# Fitting a nanobody to a charged surface of Cas6

The site on the CRISPR-associated endoribonuclease Cas6 posed a problem of mixed chemistry: arginines, lysines and acidic residues lay among hydrophobic side chains, largely on β-strands. A binder had to cover the nonpolar patches without leaving buried charges unpaired. All structures and changes in binding described here were computed, not measured.

Target sequence: MRFSVTYDVTGPAELPIDYRAGFVSLIKTALDKARSATSQSIDTAPLSFAIRFDRRPIIKDKKIIIGSNVRLYVSSASLMLGTLLYNSLLSIKEFPIYDTQIANPLVSHIKEEQLKRDCVIFATLSPIVIRHYQKRDQHVLPNEEGFTESFQNALSEEWALHNGDRLEDYGRISFEILKFKKVVMTHYGGLVLGFTGVLRMDAAPHVLKFFYQAGIGYRRSNGFGFVEVDVQ

Starting nanobody: EVQLAESGGGLVEPGGSLRLSCAASGRITVPYDMGWGRQAPGKQRELVATIDFFGFTSYVDSVKGRFTISRDNAKNTVYLQMNSLKPEDTAVYYCNAFEYVDGFYYTDSWGQGTQVTVSS

Predicted complex (target, then binder):
């Protein structure tokens, strides 16, 4: 299930460069409101999101200058969780994000692409974050040693976490990063390295559908790994 | 880099309508956000309408209710329907495409522009 939420910015039109943590707090609040119908925590939720500002942001003095609206794209591999999040986010009429406030949620469904083939090209709407498969405290980029192993490990861990079995039991999985850009972000006071770009994945259609709906990589429920089908 | 080609500009009377079209090519990453900007004589270019890949739109107040942006992702084309045109809408109108990644990183592409003139 995929949807958007558009908010009015009803306070100062600026955020710290560490702004993602404020939107994680919003998503966590929405999940907590839904807790009576699910035991799902934010750390184990099969979801991803992306943040959109209605204005080209300007970075000044460790702040980001934003417009009068902000939009979230939200994707869930669980229809039940996605429906509960939809309703919970709609019910949160206003929410503080650092020194500003968002209000007046407008929630809309996003049409999902049907994945009927064993190959798909994805484009990122939020950065993908990959932990090194050996040096687990480090991030790895597509042009660095150990990336292929680290990306495969990330897919296998995500699958097992949400499906309870082994990704490898569903046939061969392969990928290629077709293009990327390095992204350096401040998140909870630390540096997070990730990338944006375009990737090909080859897998069974229901495997591709899972990663499409849940997102790709680490920290997806922190606003990372949201992907869309790149229509050529 | 995205290449942009505008069409549909012209001369129109106050209260009239025009439909601008923009064909985009060389799209590399999805989603691109698309938009229309305008530059009146002696003024800075302003972005007046935007549409994201999913069809969500934004407008400046001066054109709200009169202008409608739309896109056809299959044709890689964006449109601006301009109704109830006023002399102050006279400007060169530019198609815009920008790659937008989560608040920080984007690339702007602008077309060559098409003249819209609203005169009595």
């Amino acid at each position: 299930m995929r949807f958007s939420v558009t908010y009015d910015v009803t306070g100062p039109a600026e955020l710290p460069i560490d702004y993602r943590a404020g939107f994680v707090s919003l998503i966590k609040t929405a999940l907590d409101k839904a807790r009576s119908a699910t035991s799902q925590s934010i750390d184990t939720a099969p979801l991803s999101f992306a943040i959109r500002f209605d204005r080209r942001p300007i970075i000044k003095d460790k702040k980001i200058i934003i417009g009068s609206n902000v939009r979230l794209y939200v994707s869930s591999a669980s229809l039940m969780l996605g429906t509960l999040l939809y309703n919970s986010l709609l019910s949160i009429k206003e929410f503080p994000i650092y020194d500003t406030q968002i209000a007046n949620p407008l929630v809309s469904h996003i049409k999902e692409e049907q994945l009927k083939r064993d190959c798909v090209i994805f484009a990122t709407l939020s950065p993908i974050v990959i932990r090194h498969y050996q040096k687990r405290d480090q991030h790895v980029l597509p042009n660095e040693e150990g990336f292929t192993e680290s990306f495969q490990n990330a897919l296998s861990e995500e699958w097992a976490l949400h499906n309870g079995d082994r990704l490898e039991d569903y046939g061969r999985i392969s990928f290629e990063i077709l293009k990327f850009k390095k992204v350096v972000m401040t998140h909870y006071g630390g540096l997070v390295l990730g990338f944006t770009g375009v990737l090909r994945m080859d897998a069974a259609p229901h495997v591709l559908k899972f990663f499409y709906q849940a997102g790709i990589g680490y920290r997806r429920s922190n606003g990372f790994g949201f992907v869309e089908v790149d229509v050529q | 880099e995205v290449q942009l080609a505008e069409s549909g500009g012209g001369l129109v009377e106050p209260g009239g309508s025009l439909r601008l079209s923009c064909a985009a090519s060389g799209r590399i990453t999805v989603p691109y956000d698309m938009g229309w900007g305008r530059q009146a004589p002696g003024k800075q270019r302003e972005l007046v309408a935007t549409i994201d890949f999913f069809g969500f739109t934004s407008y400046v107040d001066s054109v709200k209710g009169r202008f409608t942006i739309s896109r056809d992702n299959a044709k890689n084309t964006v449109y601006l329907q301009m109704n109830s045109l006023k002399p102050e809408d006279t400007a060169v109108y530019y198609c815009n495409a920008f790659e937008y990644v989560d608040g920080f990183y984007y690339t702007d592409s602008w077309g060559q522009g098409t003249q819209v003139t609203v005169s009595s």

Each step mutated the parent sequence, meaning the best nanobody so far. Residues belong to the nanobody unless identified as the target's.

## 1. D52G, F54Y, Y100H and F104W

Together, these mutations greatly decreased predicted affinity. In CDR2, glycine removed the D52 salt bridge to target R71 and its hydrogen bond to target Y73. In CDR3, H100 lost a backbone hydrogen bond to target R52, while W104 left target Y19, I59 and I64 for another patch. Y54 gained a hydrogen bond to target E228, but the individual effects could not be separated.

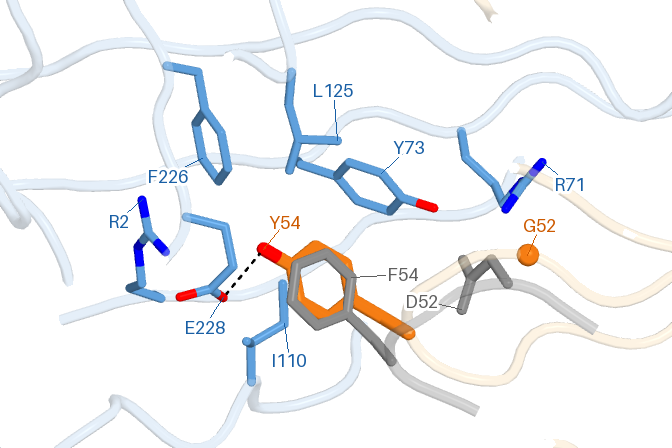
F54Y and D52G near target R71, Y73 and E228, with old side chains gray, new ones orange and target residues blue. These views use one predicted model apiece and draw its polar contacts as dashes; some don't hold up in repeat predictions, and the text doesn't count them.

## 2. I28D and F54H

This pair was predicted to bind far worse. I28 in CDR1 had only grazed target D230, whereas F54 had rested against target Y73, I110, L125 and E228. Polar histidine may have suited that largely hydrophobic patch poorly, but the complex could not be modelled reliably, and either mutation could have been responsible.

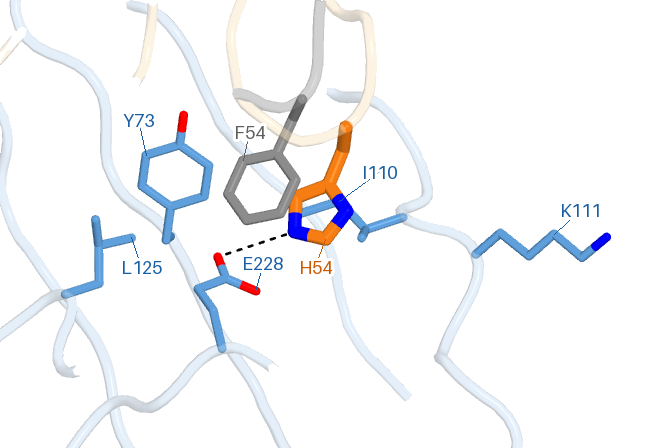
F54H beside target Y73, I110, L125 and E228.

## 3. F54Y

Alone, F54Y left predicted affinity essentially unchanged and was not kept. Tyrosine preserved the ring's packing and hydrogen-bonded to target E228, while Y100 lost its backbone hydrogen bond to target R52. This tolerance suggested that the decrease in step 1 involved the other mutations.

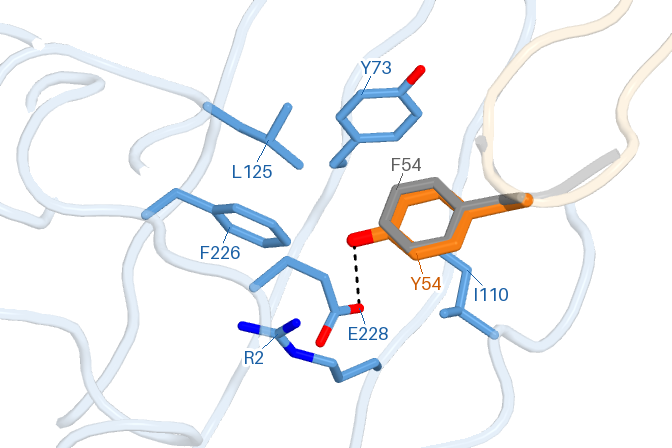
F54Y among target Y73, I110, L125 and E228.

## 4. F54G

Predicted affinity fell sharply with F54G. No dependable binding arrangement emerged, but glycine had no side chain to replace the ring against target Y73, I110 and L125. Taken with step 3, this pointed to a need for bulky packing here.

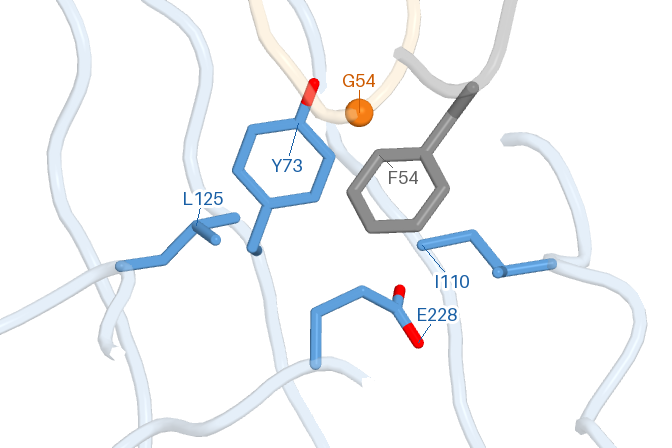
F54G with target Y73, I110, L125 and E228.

## 5. I28T, N96R, Y100D and Y106W

The resulting variant was predicted to bind much worse, and its placement was uncertain. Of the original residues, only Y100 had made firm contacts, with target R52 and the backbone of target F53. Losing its ring was a plausible but unisolated cause.

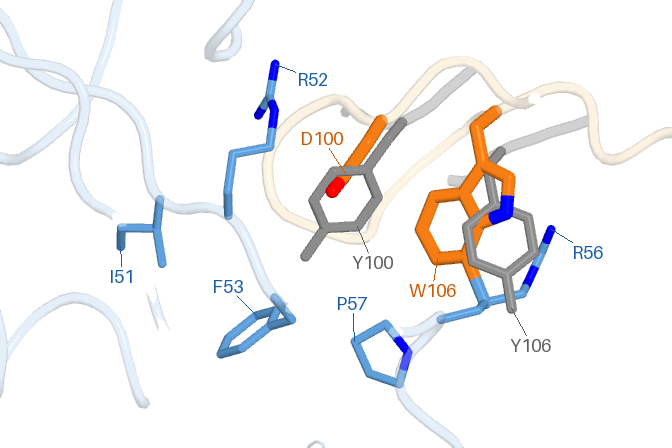
Y100D and Y106W near target R52, F53 and R56.

## 6. D102G

This CDR3 mutation decreased predicted affinity. Aspartate had formed a salt bridge with target R20, hydrogen-bonded to target Y19 and touched target P127. Glycine only skimmed that region, suggesting that the carboxylate mattered, although added loop flexibility may also have contributed.

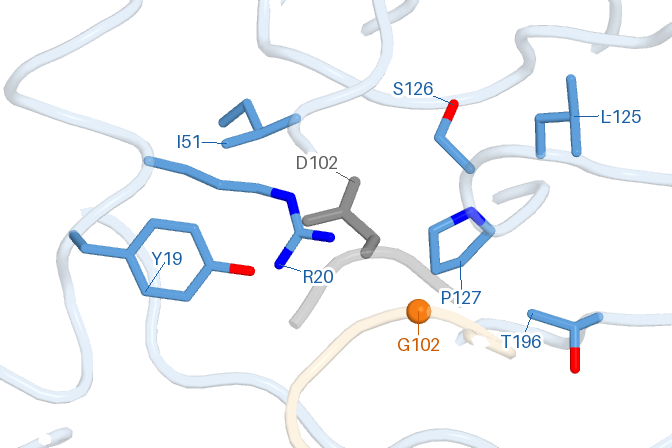
D102G beside target Y19, R20 and P127.

## 7. V30W and P31S

With these CDR1 mutations, the nanobody was predicted to bind worse. V30 had fitted against target A123 and E228, and P31 against target L125. Neither replacement packed closely, despite tryptophan's size. Contacts gained in CDR3 apparently did not compensate, and the starting design remained the parent sequence.

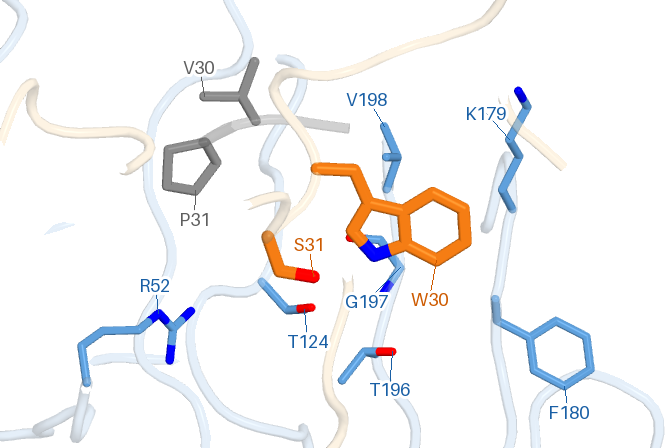
V30W and P31S near target T124, G197 and V198.

## 8. D52S, F53L, F98M and G103E

A large decrease in predicted affinity followed these mutations. Serine could not reproduce the D52 salt bridge, and glutamate may have crowded the space G103 had occupied near target Y19 and P57. Without a trustworthy model of the complex, both explanations remained tentative.

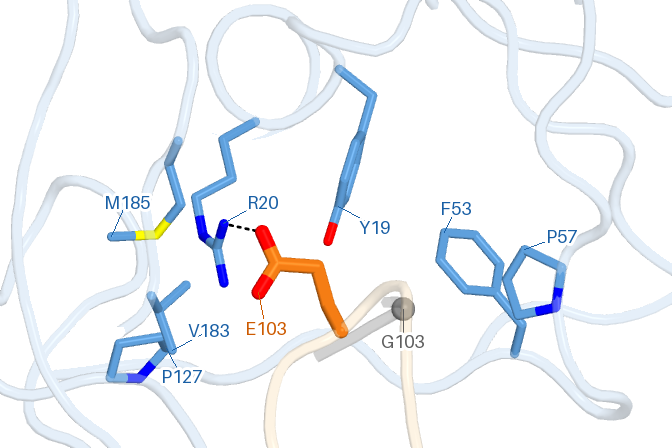
G103E near target Y19, F53 and P57.

## 9. S58G and V101I

This pair was predicted to bind better, and the variant became the parent sequence. Local contacts explained little: position 58 in CDR2 still brushed target D54, and position 101 in CDR3 still lay against target T196. However, the nanobody shifted, moving F56 from target S4 and S108 onto target R52 and F53, and breaking the D52 salt bridge to target R71. The gain may have come from this repositioning.

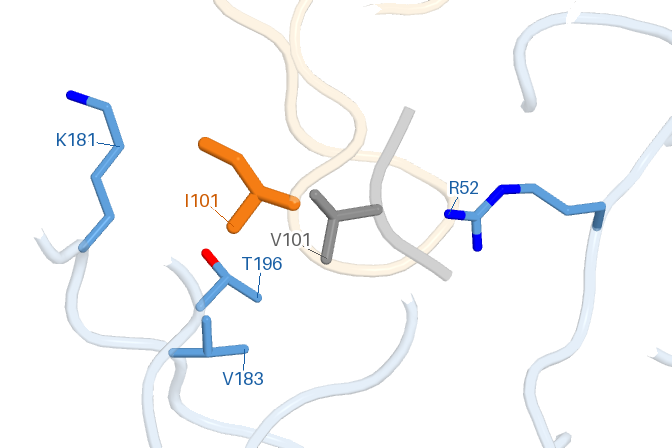
V101I beside target K181, V183 and T196.

## 10. V30R, F54Y, F104V and T107I

Predicted affinity increased with this combination, and all its mutations were carried forward. R30 lay against target D230 and Q232, although R27 lost its salt bridge to the former. Y54 again hydrogen-bonded to target E228. In CDR3, V104 contacted target P57 as well as I59, and I107 packed against target K181, plausibly along its nonpolar stem. No single mutation could be credited.

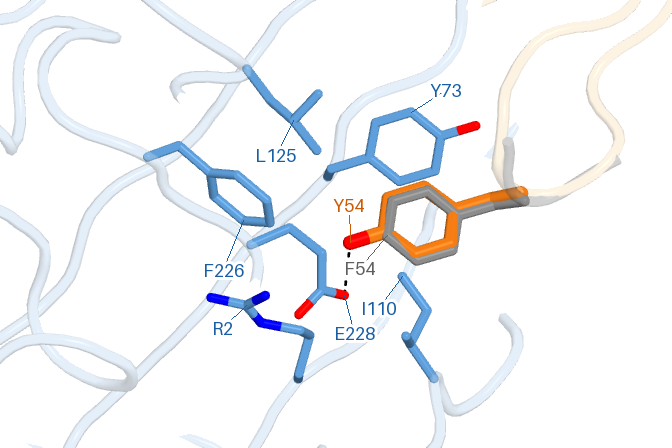
F54Y with target Y73, L125, F226 and E228.

## 11. F98A

The F98A variant was predicted to bind far better and became the parent sequence. Alanine gave up most of this CDR3 position's contact with target R56. Elsewhere, however, D33 and D52 both formed salt bridges with target R52, and D102 settled against target P127. The bulky ring had perhaps prevented a closer fit between the charged surfaces.

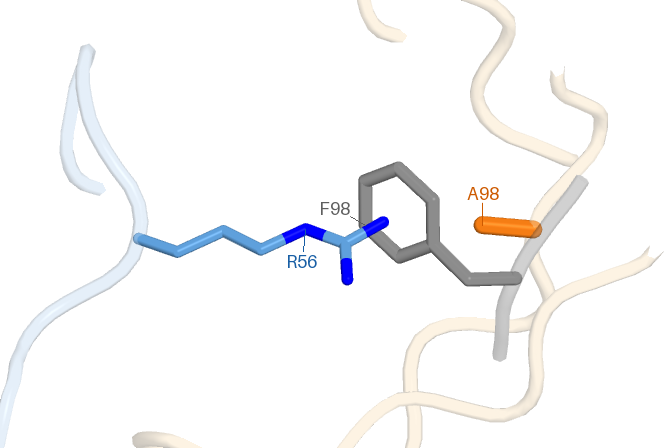
F98A beside target R56.

## 12. R30G and Y106N

These mutations decreased predicted affinity steeply. G30 retained a backbone hydrogen bond to target D230 but lost the packing there, while N106 in CDR3 abandoned the tyrosine's contact with target R56. The D52 salt bridge to target R52 also disappeared. Either larger side chain may have helped hold the interface in position.

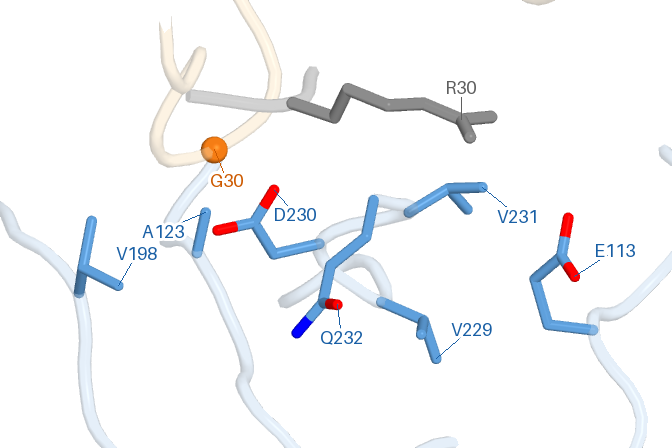
R30G near target V229, D230 and Q232.

## 13. N96Y

With N96Y at the base of CDR3, the nanobody was predicted to bind worse. Both residues made only glancing contact with target R56. D102 lost its packing against target P127, but other contacts formed, so the interface offered no clear explanation.

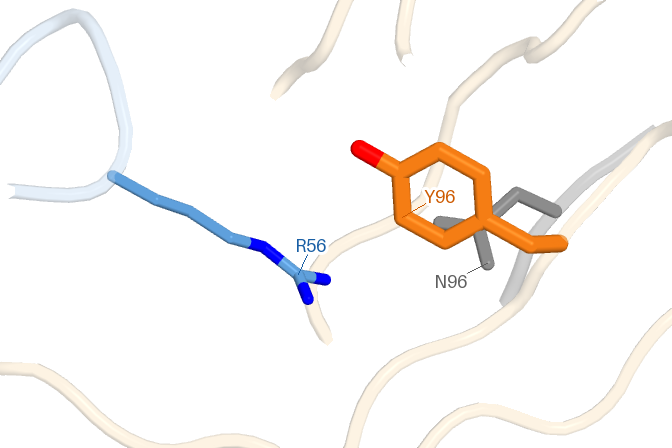
N96Y beside target R56.

## 14. F53L, F56N, N96G and D102G

Predicted affinity dropped greatly for this set. F56 had covered a broad patch, including target R52, F53 and V70, whereas asparagine retained only target R71. G102 lost the salt bridge to target R20, echoing step 6. The nanobody also shifted, returning D52 from target R52 to target R71. Lost packing and lost charge pairing probably both contributed.

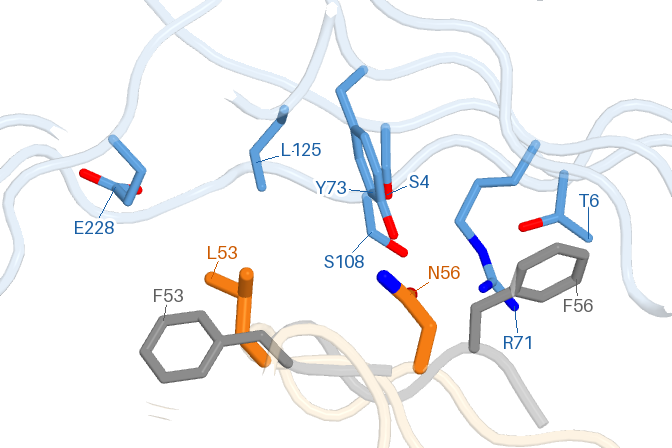
F56N and F53L near target R71, Y73 and L125.

## 15. A98G, V104I, Y106F and D108G

This CDR3 variant was predicted to bind worse. Target R56 lost both the D108 salt bridge and the packing from position 106, while I104 kept target P57 but no longer reached target I59. Withdrawing partners from the arginine was a likely cost, though it was not tested alone.

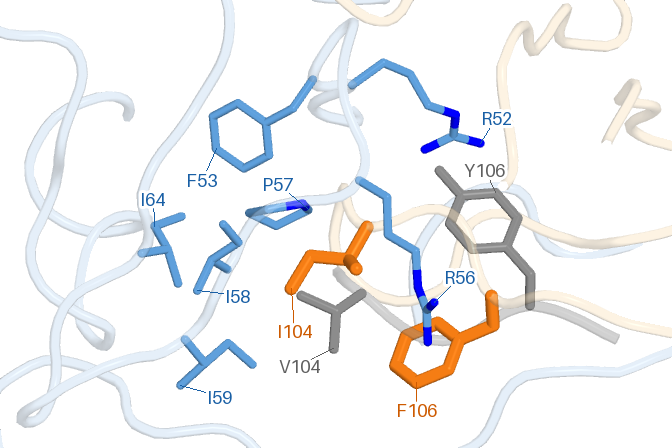
V104I and Y106F near target R56, P57 and I59.

## 16. R30I, E99Q, Y100R and D102N

These mutations produced a large decrease in predicted affinity. Replacing acids with amides removed the salt bridges from E99 to target K179 and from D102 to target R20. R100 also placed a positive charge close to target R52. CDR3 therefore seemed less suited to this basic surface, and the parent sequence was retained.

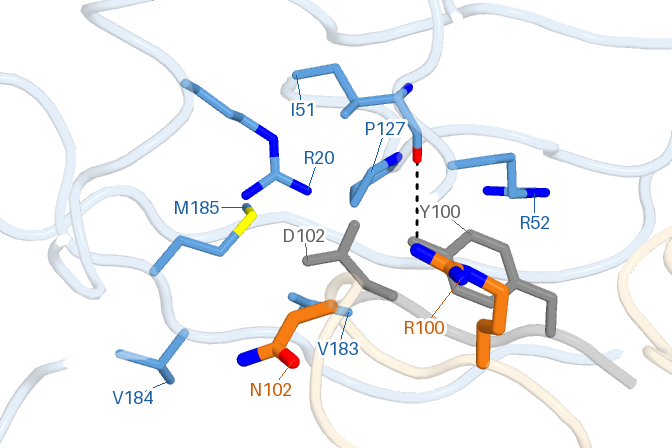
D102N and Y100R near target R20, I51 and R52.

## The resulting design

The best design came from step 11 and was predicted to bind far better than the start. It carried V30R, F54Y, S58G, F98A, V101I, F104V and T107I.

Final sequence: EVQLAESGGGLVEPGGSLRLSCAASGRITRPYDMGWGRQAPGKQRELVATIDFYGFTGYVDSVKGRFTISRDNAKNTVYLQMNSLKPEDTAVYYCNAAEYIDGVYYIDSWGQGTQVTVSS

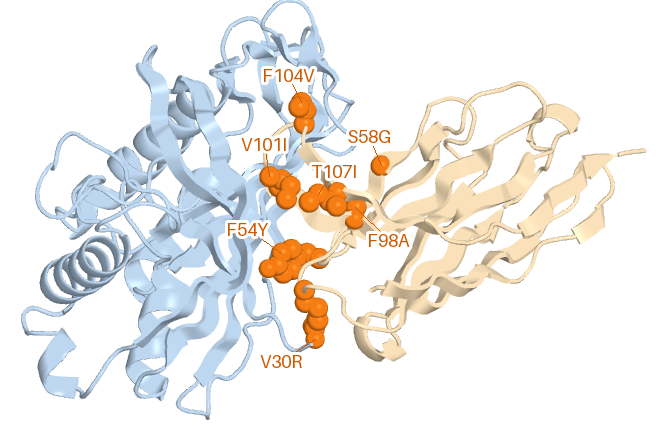
The whole final complex, with the target pale blue, the nanobody pale orange and side chains that differ from the start as orange spheres.

## What the predictions favored

The predictions favored acids facing the target's basic residues. In the final model, D33 and D52 paired with target R52, framework D61 with target R55, E99 with target K179, D102 with target R20, and D108 with target R56. Only D102 was tested alone.

They also favored aromatic packing: phenylalanine or tyrosine at position 54 and, on less direct evidence, F56, Y100 and Y106. R30 and P31 supplied CDR1 packing, while I101 and V104 provided aliphatic contacts in CDR3. At position 98, small alanine was strongly preferred to phenylalanine.

The clearest changes to avoid were glycine at 54 or 102 and tyrosine at 96. Combinations that neutralized the interface acids, including one that set an arginine against target R52, also lowered predicted affinity.